# Mutating a minibinder against a Caulobacter DUF1232 protein

The target is a DUF1232 domain-containing protein from Caulobacter.

Target sequence: MPDVGERIFRRFARLFGAMCFIYAAVCAAQKTLHDLSPDRFPDAGGLDKFLIFLALGYCLTLLARIDEKLDRLKVDRQG

Starting binder sequence: HLAQIASAISQYRAYRLKMQLKKLKADNKGNPEITKEAEELLKEIKEIQELQFKIMKLMIKLEAKEAAENA

This is the structural model for those sequences.
């Protein structure tokens, strides 16, 4: 598989992690607004959605870091 | 749907990385610097997989909560 394909996949995984963090921020904002003004801002999944998206973004970030370390090990082996 | 897709991607990525690290370790037997680093990364992946299980349990809990609210 070409190295370009792996670079593209890493970019998509990073983008997806950022999307998860953005959704976590949206969930936290919705929860805060719901607590302040429940009539205007319904609880759209609440704390559970926040934790899920936050944890998913964290997993994707950690896996991206491991992927980078693996790439360095592959280069060292070949080089 | 986002949470399900993100969970699938993270699980696939963890599995793929684990397999690649096992192969790298097998290919470089006799080089303790590479095999030691590979073992450390495998331990990190194991911890991430445990976190993935916790995330799946939260997703199941959320689905059950939404089902109860719709009942």
């Amino acid at each position: 598989m070409p190295d370009v394909g792996e670079r593209i996949f890493r970019r998509f995984a990073r983008l997806f992690g950022a999307m998860c963090f953005i959704y976590a921020a949206v969930c936290a904002a919705q929860k805060t607004l719901h607590d302040l003004s429940p009539d205007r801002f319904p609880d759209a999944g609440g704390l559970d959605k926040f934790l899920i998206f936050l944890a998913l973004g964290y997993c994707l970030t950690l896996l991206a870091r491991i992927d980078e370390k693996l790439d360095r090990l592959k280069v060292d082996r070949q080089g | 749907h986002l949470a399900q897709i993100a969970s699938a991607i993270s699980q696939y990525r963890a599995y793929r990385l684990k397999m690649q690290l096992k192969k790298l370790k097998a290919d470089n037997k006799g080089n303790p610097e590479i095999t030691k680093e590979a073992e450390e990364l495998l331990k990190e992946i194991k911890e991430i997989q445990e976190l993935q299980f916790k995330i799946m349990k939260l997703m199941i809990k959320l689905e059950a909560k939404e089902a109860a609210e719709n009942a």

All structures and outcomes here are computed predictions, plausible but untested by experiment.

1. The first design has valine in place of the binder's Leu2, glutamate in place of Leu21, alanine in place of Leu24 and glutamine in place of Glu44. It ranks worse than the start, which remains the working design. Originally, the leucines cover the target's Phe16, Tyr23, Phe53, Leu70 and Leu73, and Glu44 forms a salt bridge with target Lys69. The mutant cannot be placed reliably, so its contacts offer no explanation.

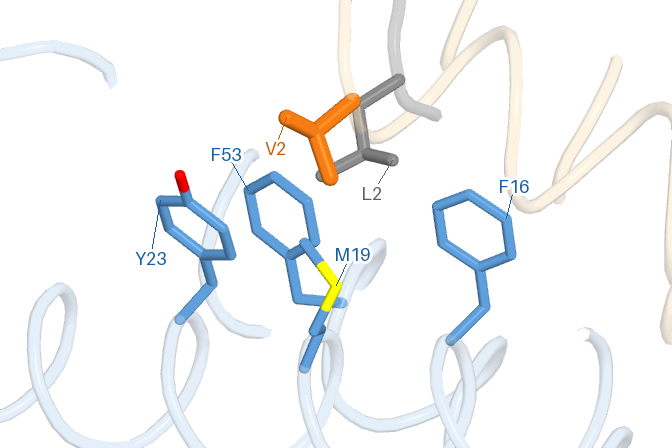
Valine in place of Leu2 near target Phe16, Tyr23 and Phe53, with the old side chain gray, the new one orange and target residues blue. Each close-up shows one of several predicted models, with close polar atoms joined by dashes; the text follows the consensus of the predictions, so the two can differ.

2. With tyrosine in place of Arg13 and methionine in place of Leu58, the binder ranks better and becomes the working design. In helix 1, Arg13 pairs with target Asp67 but lies near the positive target Arg10. Tyrosine hydrogen-bonds to Asp67 and keeps the packing against target Phe9, Ala13, Leu63 and Ala64, plausibly relieving repulsion. In helix 2, methionine retains contact with target Ile52 and may also contribute.

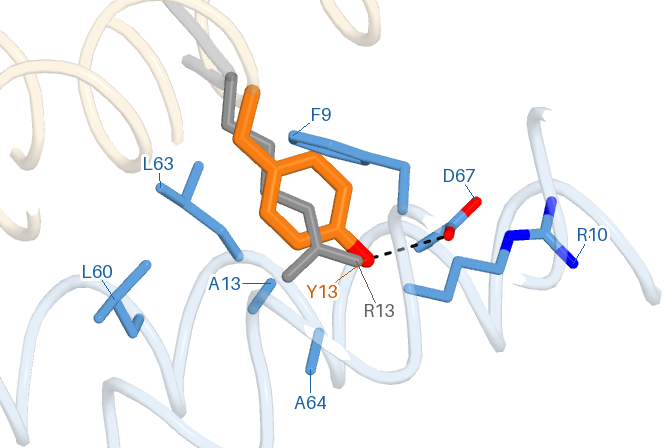
Tyrosine in place of Arg13, with target Phe9, Arg10, Leu63 and Asp67.

3. Lysine in place of Glu37, in helix 2, leaves the ranking about level and is not kept. Either side chain rests on target Leu73, a nonpolar contact apparently indifferent to charge.

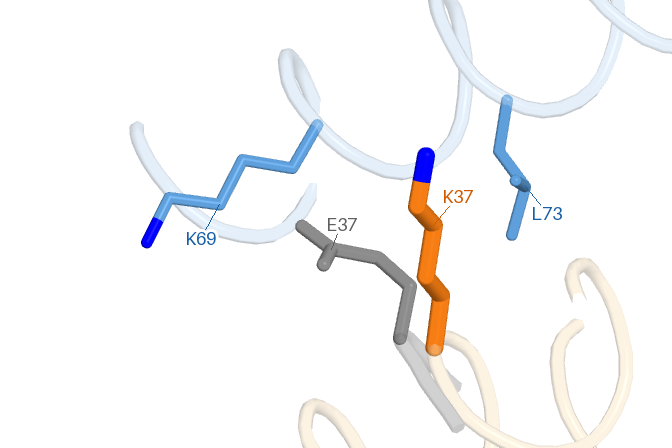
Lysine in place of Glu37, with target Lys69 and Leu73.

4. This design combines methionine in place of Leu2, leucine in place of Ser7, threonine in place of Ile55 and glutamine in place of Leu62. Predicted affinity increases, and all four are kept. Flexible Met2 adds target Tyr23 to its hydrophobic neighbours, while Leu7 settles against target Leu56, which serine only grazed. In helix 2, Thr55 picks up target Ile52 as position 62 lets it go. Better nonpolar coverage may explain the gain, but no single mutation can be credited.

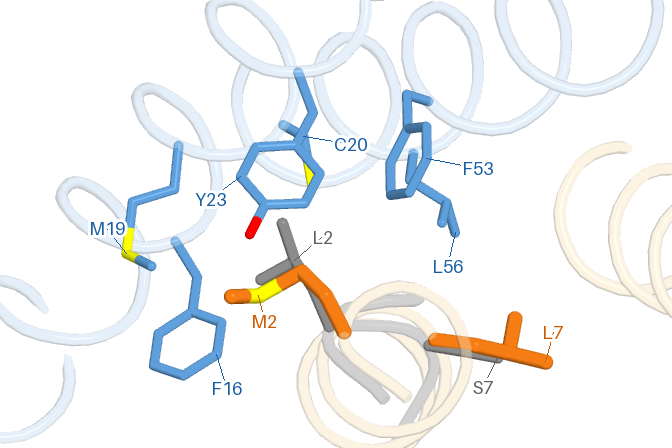
Methionine in place of Leu2 and leucine in place of Ser7, with target Tyr23, Phe53 and Leu56.

5. Next come proline in place of Ile5, proline in place of Lys29, isoleucine in place of Thr35 and lysine in place of Glu37. The result ranks higher and becomes the working design. The contacts do not show why: Pro5 touches target Phe16 more lightly, binder positions 29 and 35 make no lasting contact, and Lys37 was neutral alone. Proline restricts the backbone, so it might steady the connecting loop or the start of helix 1.

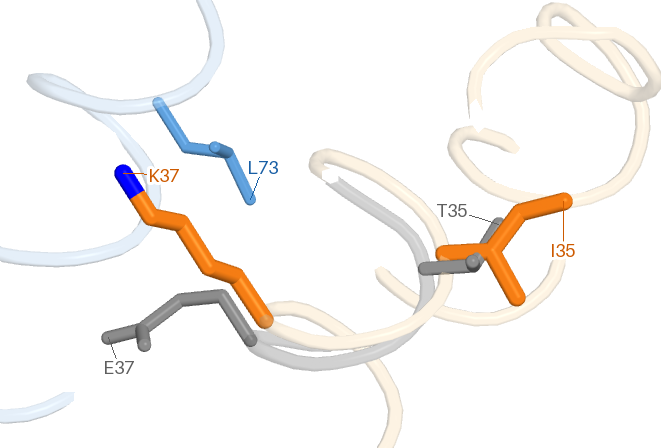
Lysine in place of Glu37 and isoleucine in place of Thr35, with target Leu73.

6. Leucine in place of Tyr13 is predicted to destabilize the complex, so tyrosine stays. Leucine still reaches target Phe9 and Leu63 but loses Ala13, Ala64 and the hydrogen bond to Asp67. The salt bridge from binder Glu44 to target Lys69 also disappears. Hydrophobicity alone seems a poor substitute for tyrosine's reach and polar tip.

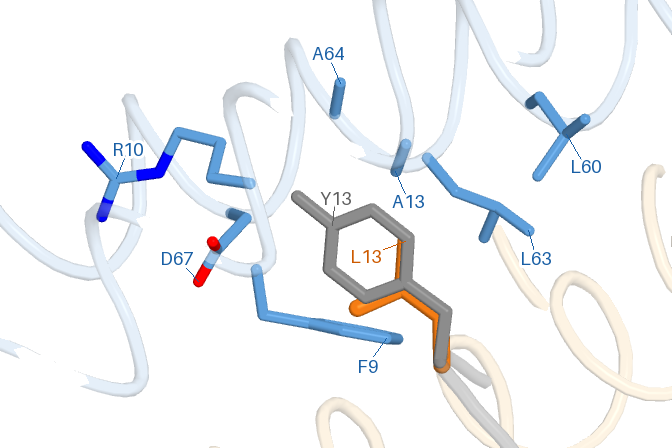
Leucine in place of Tyr13, with target Phe9, Ala13, Leu63, Ala64 and Asp67.

7. With serine in place of His1, the design is predicted to bind better, and the mutation is carried forward. At the binder's amino terminus, histidine brushes target Lys49 and Phe53, and serine only Phe53. These faint contacts explain little, though serine often caps the start of a helix and might do so here.

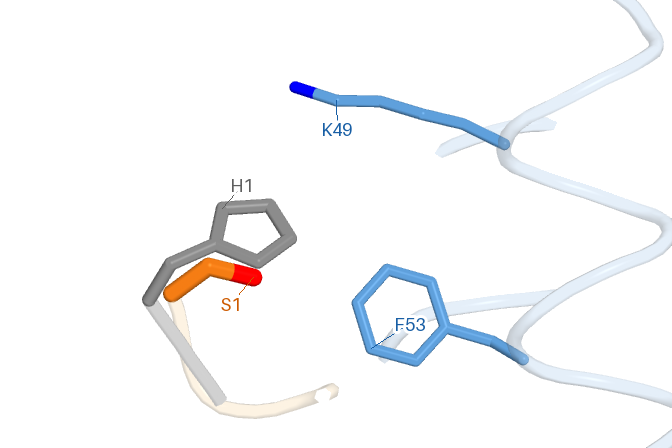
Serine in place of His1, with target Lys49 and Phe53.

8. The binder takes leucine in place of Ile9, glutamate in place of Lys37, glutamate in place of Gln52 and histidine in place of Gln62. It ranks about the same, and the working design stands. Leu9 adds target Phe12 and Leu60, and His62 hydrogen-bonds to target Asp48, while binder Met2 loses target Tyr23. Extra contacts need not raise predicted affinity.

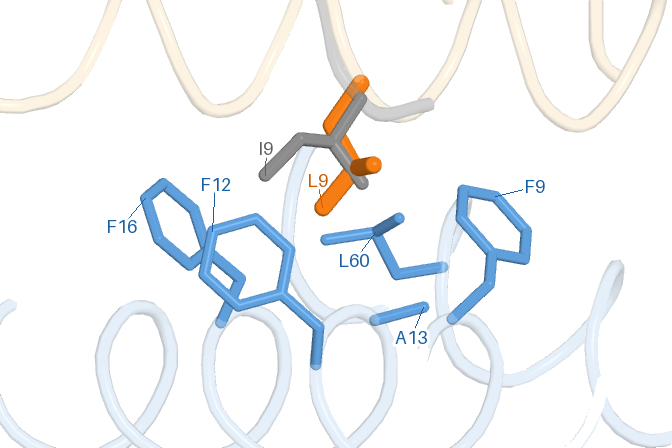
Leucine in place of Ile9, with target Phe9, Phe12, Phe16 and Leu60.

9. Alanine in place of Met2 and tryptophan in place of Pro5 give a design that ranks lower and is dropped. Methionine spans target Met19, Cys20, Tyr23 and Phe53, whereas alanine reaches only Tyr23. Tryptophan, despite its bulk, meets just target Phe16, as proline does. Uncovering the hydrophobic patch is a likely cost, although the mutations are not tested separately.

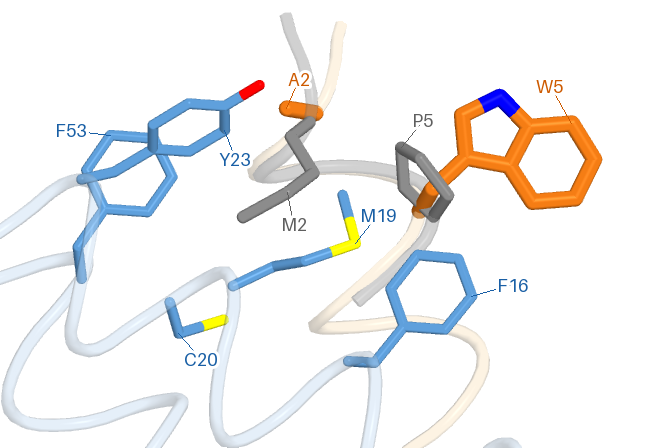
Alanine in place of Met2 and tryptophan in place of Pro5, with target Phe16, Met19, Tyr23 and Phe53.

10. With lysine in place of Ser10, predicted affinity decreases sharply, and serine is retained. This small helix 1 residue sits against target Leu60. Lysine lies against target Cys59 instead, and binder Met2 loses target Tyr23. A long, charged side chain probably fits poorly on this close, nonpolar surface.

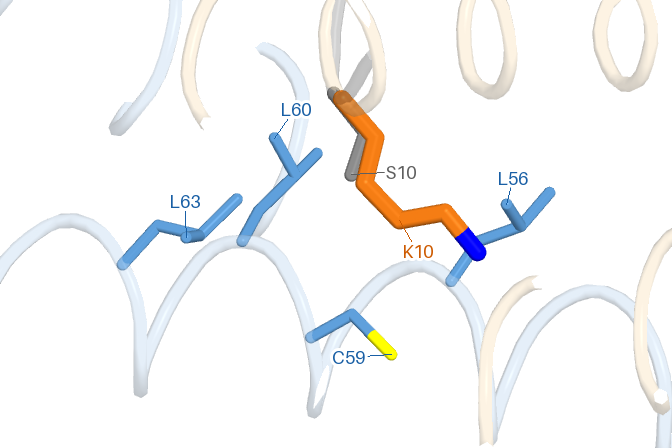
Lysine in place of Ser10, with target Leu56, Cys59, Leu60 and Leu63.

11. A design with valine in place of Leu21, aspartate in place of Glu44, leucine in place of Met59 and tyrosine in place of Glu66 is predicted to bind worse and is set aside. Val21 and Leu59 preserve contact with target Leu70 and Ile52, respectively. However, the shorter Asp44 loses the salt bridge to target Lys69, and uncharged Tyr66 loses the one to target Lys49. Either loss may matter, as may packing shifts elsewhere.

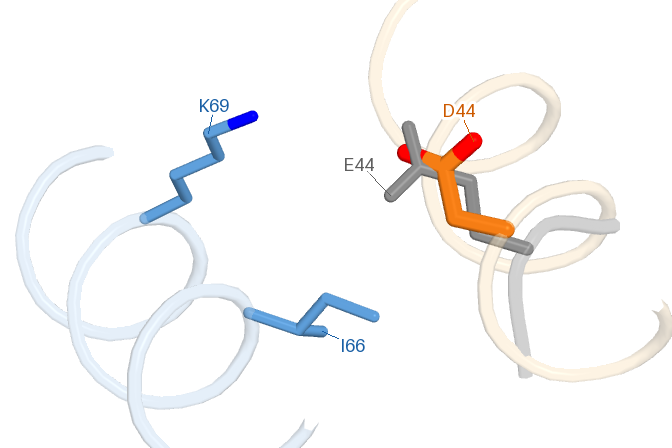
Aspartate in place of Glu44, with target Ile66 and Lys69.

12. Here the mutations are threonine in place of Ser1, glutamine in place of Ala3, threonine in place of Arg16 and valine in place of Ala38. The design ranks worse, and none is kept. Gln3 gains target Ile52, but Thr16 gives up arginine's contact with target Phe9, and binder Gln62 leaves target Lys49. Thr1 and Val38 only skim the target, like their predecessors. The cause remains unresolved.

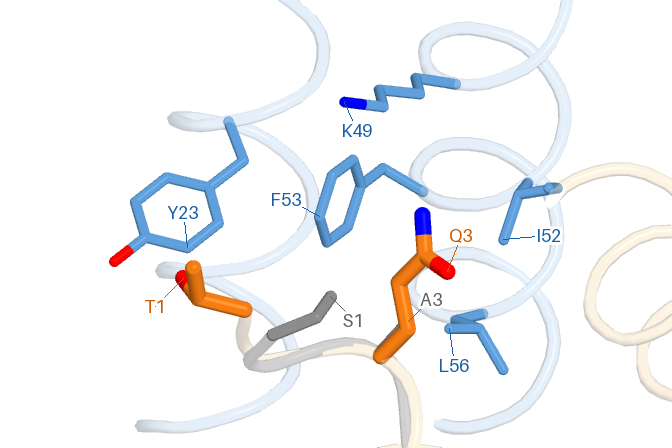
Glutamine in place of Ala3 and threonine in place of Ser1, with target Lys49, Ile52 and Phe53.

13. Lysine in place of Leu7 and glutamate in place of Tyr12 leave predicted affinity essentially unchanged and are not adopted. Lys7 largely withdraws from target Leu56, while Glu12 still lies against target Phe9. These helix 1 positions appear to tolerate charge, at least together.

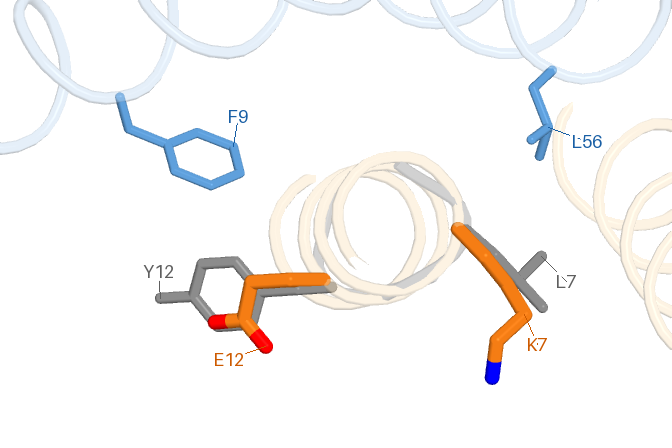
Glutamate in place of Tyr12 and lysine in place of Leu7, with target Phe9 and Leu56.

14. With leucine in place of Ala6 and arginine in place of Met58, the ranking holds about steady, so the working design is unchanged. Leu6 firms up a weak contact with target Phe16. Arg58 keeps target Leu51 and Ile52 and adds a salt bridge to Asp48. Losses elsewhere, including binder Ile9 leaving target Phe16, may offset these gains.

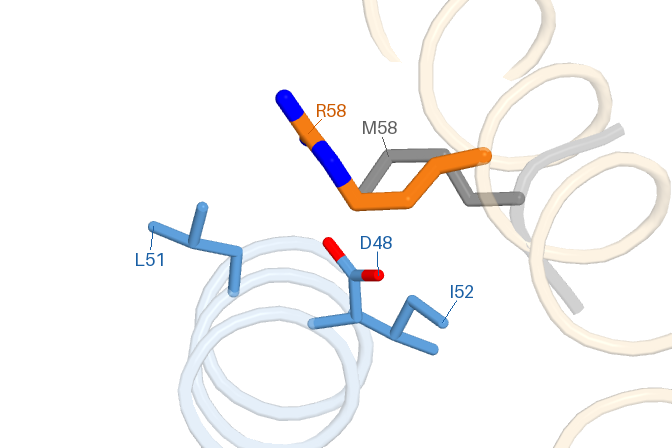
Arginine in place of Met58, with target Asp48, Leu51 and Ile52.

15. Arginine in place of Tyr12 and lysine in place of Glu66 rank about level with the working design and are not carried forward. Arg12 maintains contact with target Phe9. Lys66 forfeits the salt bridge to target Lys49, suggesting that this pairing near the binder's end contributes little.

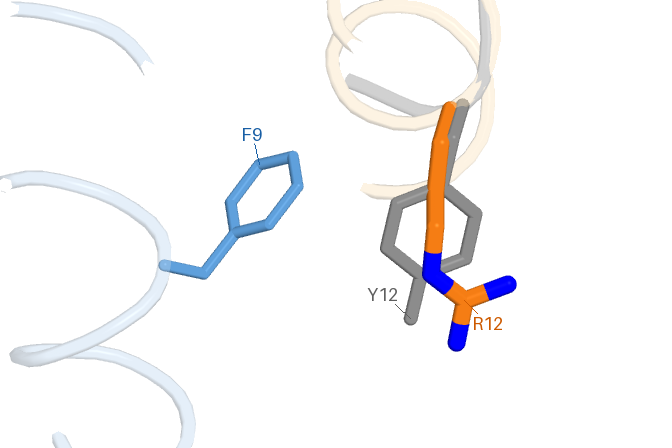
Arginine in place of Tyr12, with target Phe9.

16. With methionine in place of Ile45, in helix 2, the design is predicted to bind about equally well, and isoleucine stays. Methionine reaches target Leu63 as well as Ile66, but binder Ala14, Arg16 and Leu41 lose contacts. Packing seems redistributed without net benefit.

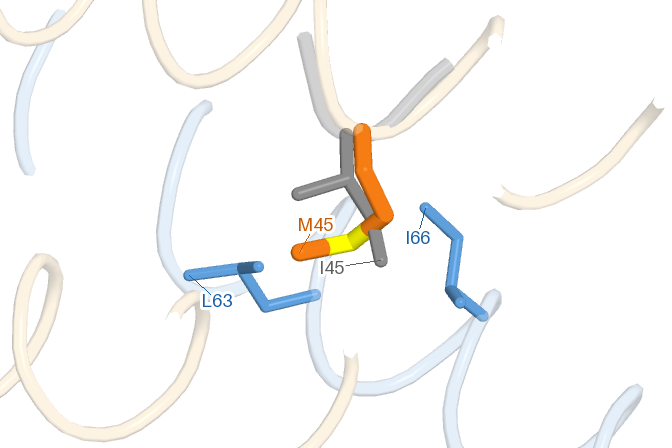
Methionine in place of Ile45, with target Leu63 and Ile66.

The best overall is design 7, which also carries the mutations of designs 2, 4 and 5. It ranks far better than the start, and its interface is predicted with confidence.

Final binder sequence: SMAQPALAISQYYAYRLKMQLKKLKADNPGNPEIIKKAEELLKEIKEIQELQFKTMKMMIKQEAKEAAENA

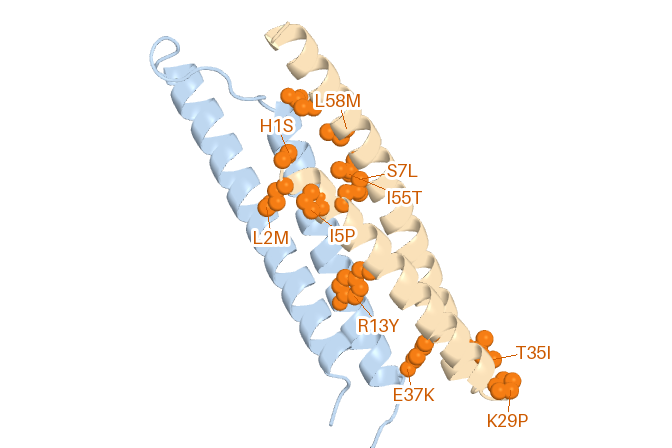
The whole final complex, with the target pale blue, the binder pale orange and side chains that differ from the start as orange spheres.

The predictions favor two helices covering a long, mostly hydrophobic surface. On helix 1, they favor a long nonpolar residue such as methionine at position 2, against target Met19, Tyr23 and Phe53; a small residue such as serine at 10, against target Leu60; and tyrosine at 13, combining packing with a hydrogen bond to target Asp67. Serine is preferred to histidine at position 1. The binder's Ile9, Leu17, Leu21 and Leu24 extend the nonpolar face, joined on helix 2 by Leu41, Ile45, Ile48, Leu51, Met58 and Met59, although most are not tested individually.

Glutamate at binder position 44, paired with target Lys69, appears worth keeping, while positions 7, 12, 37, 58 and 66 accept changes of charge in the designs tried. The predictions argue most strongly against lysine at position 10, plainly against leucine at 13 and, less certainly, against shortening the side chains at 2 and 44.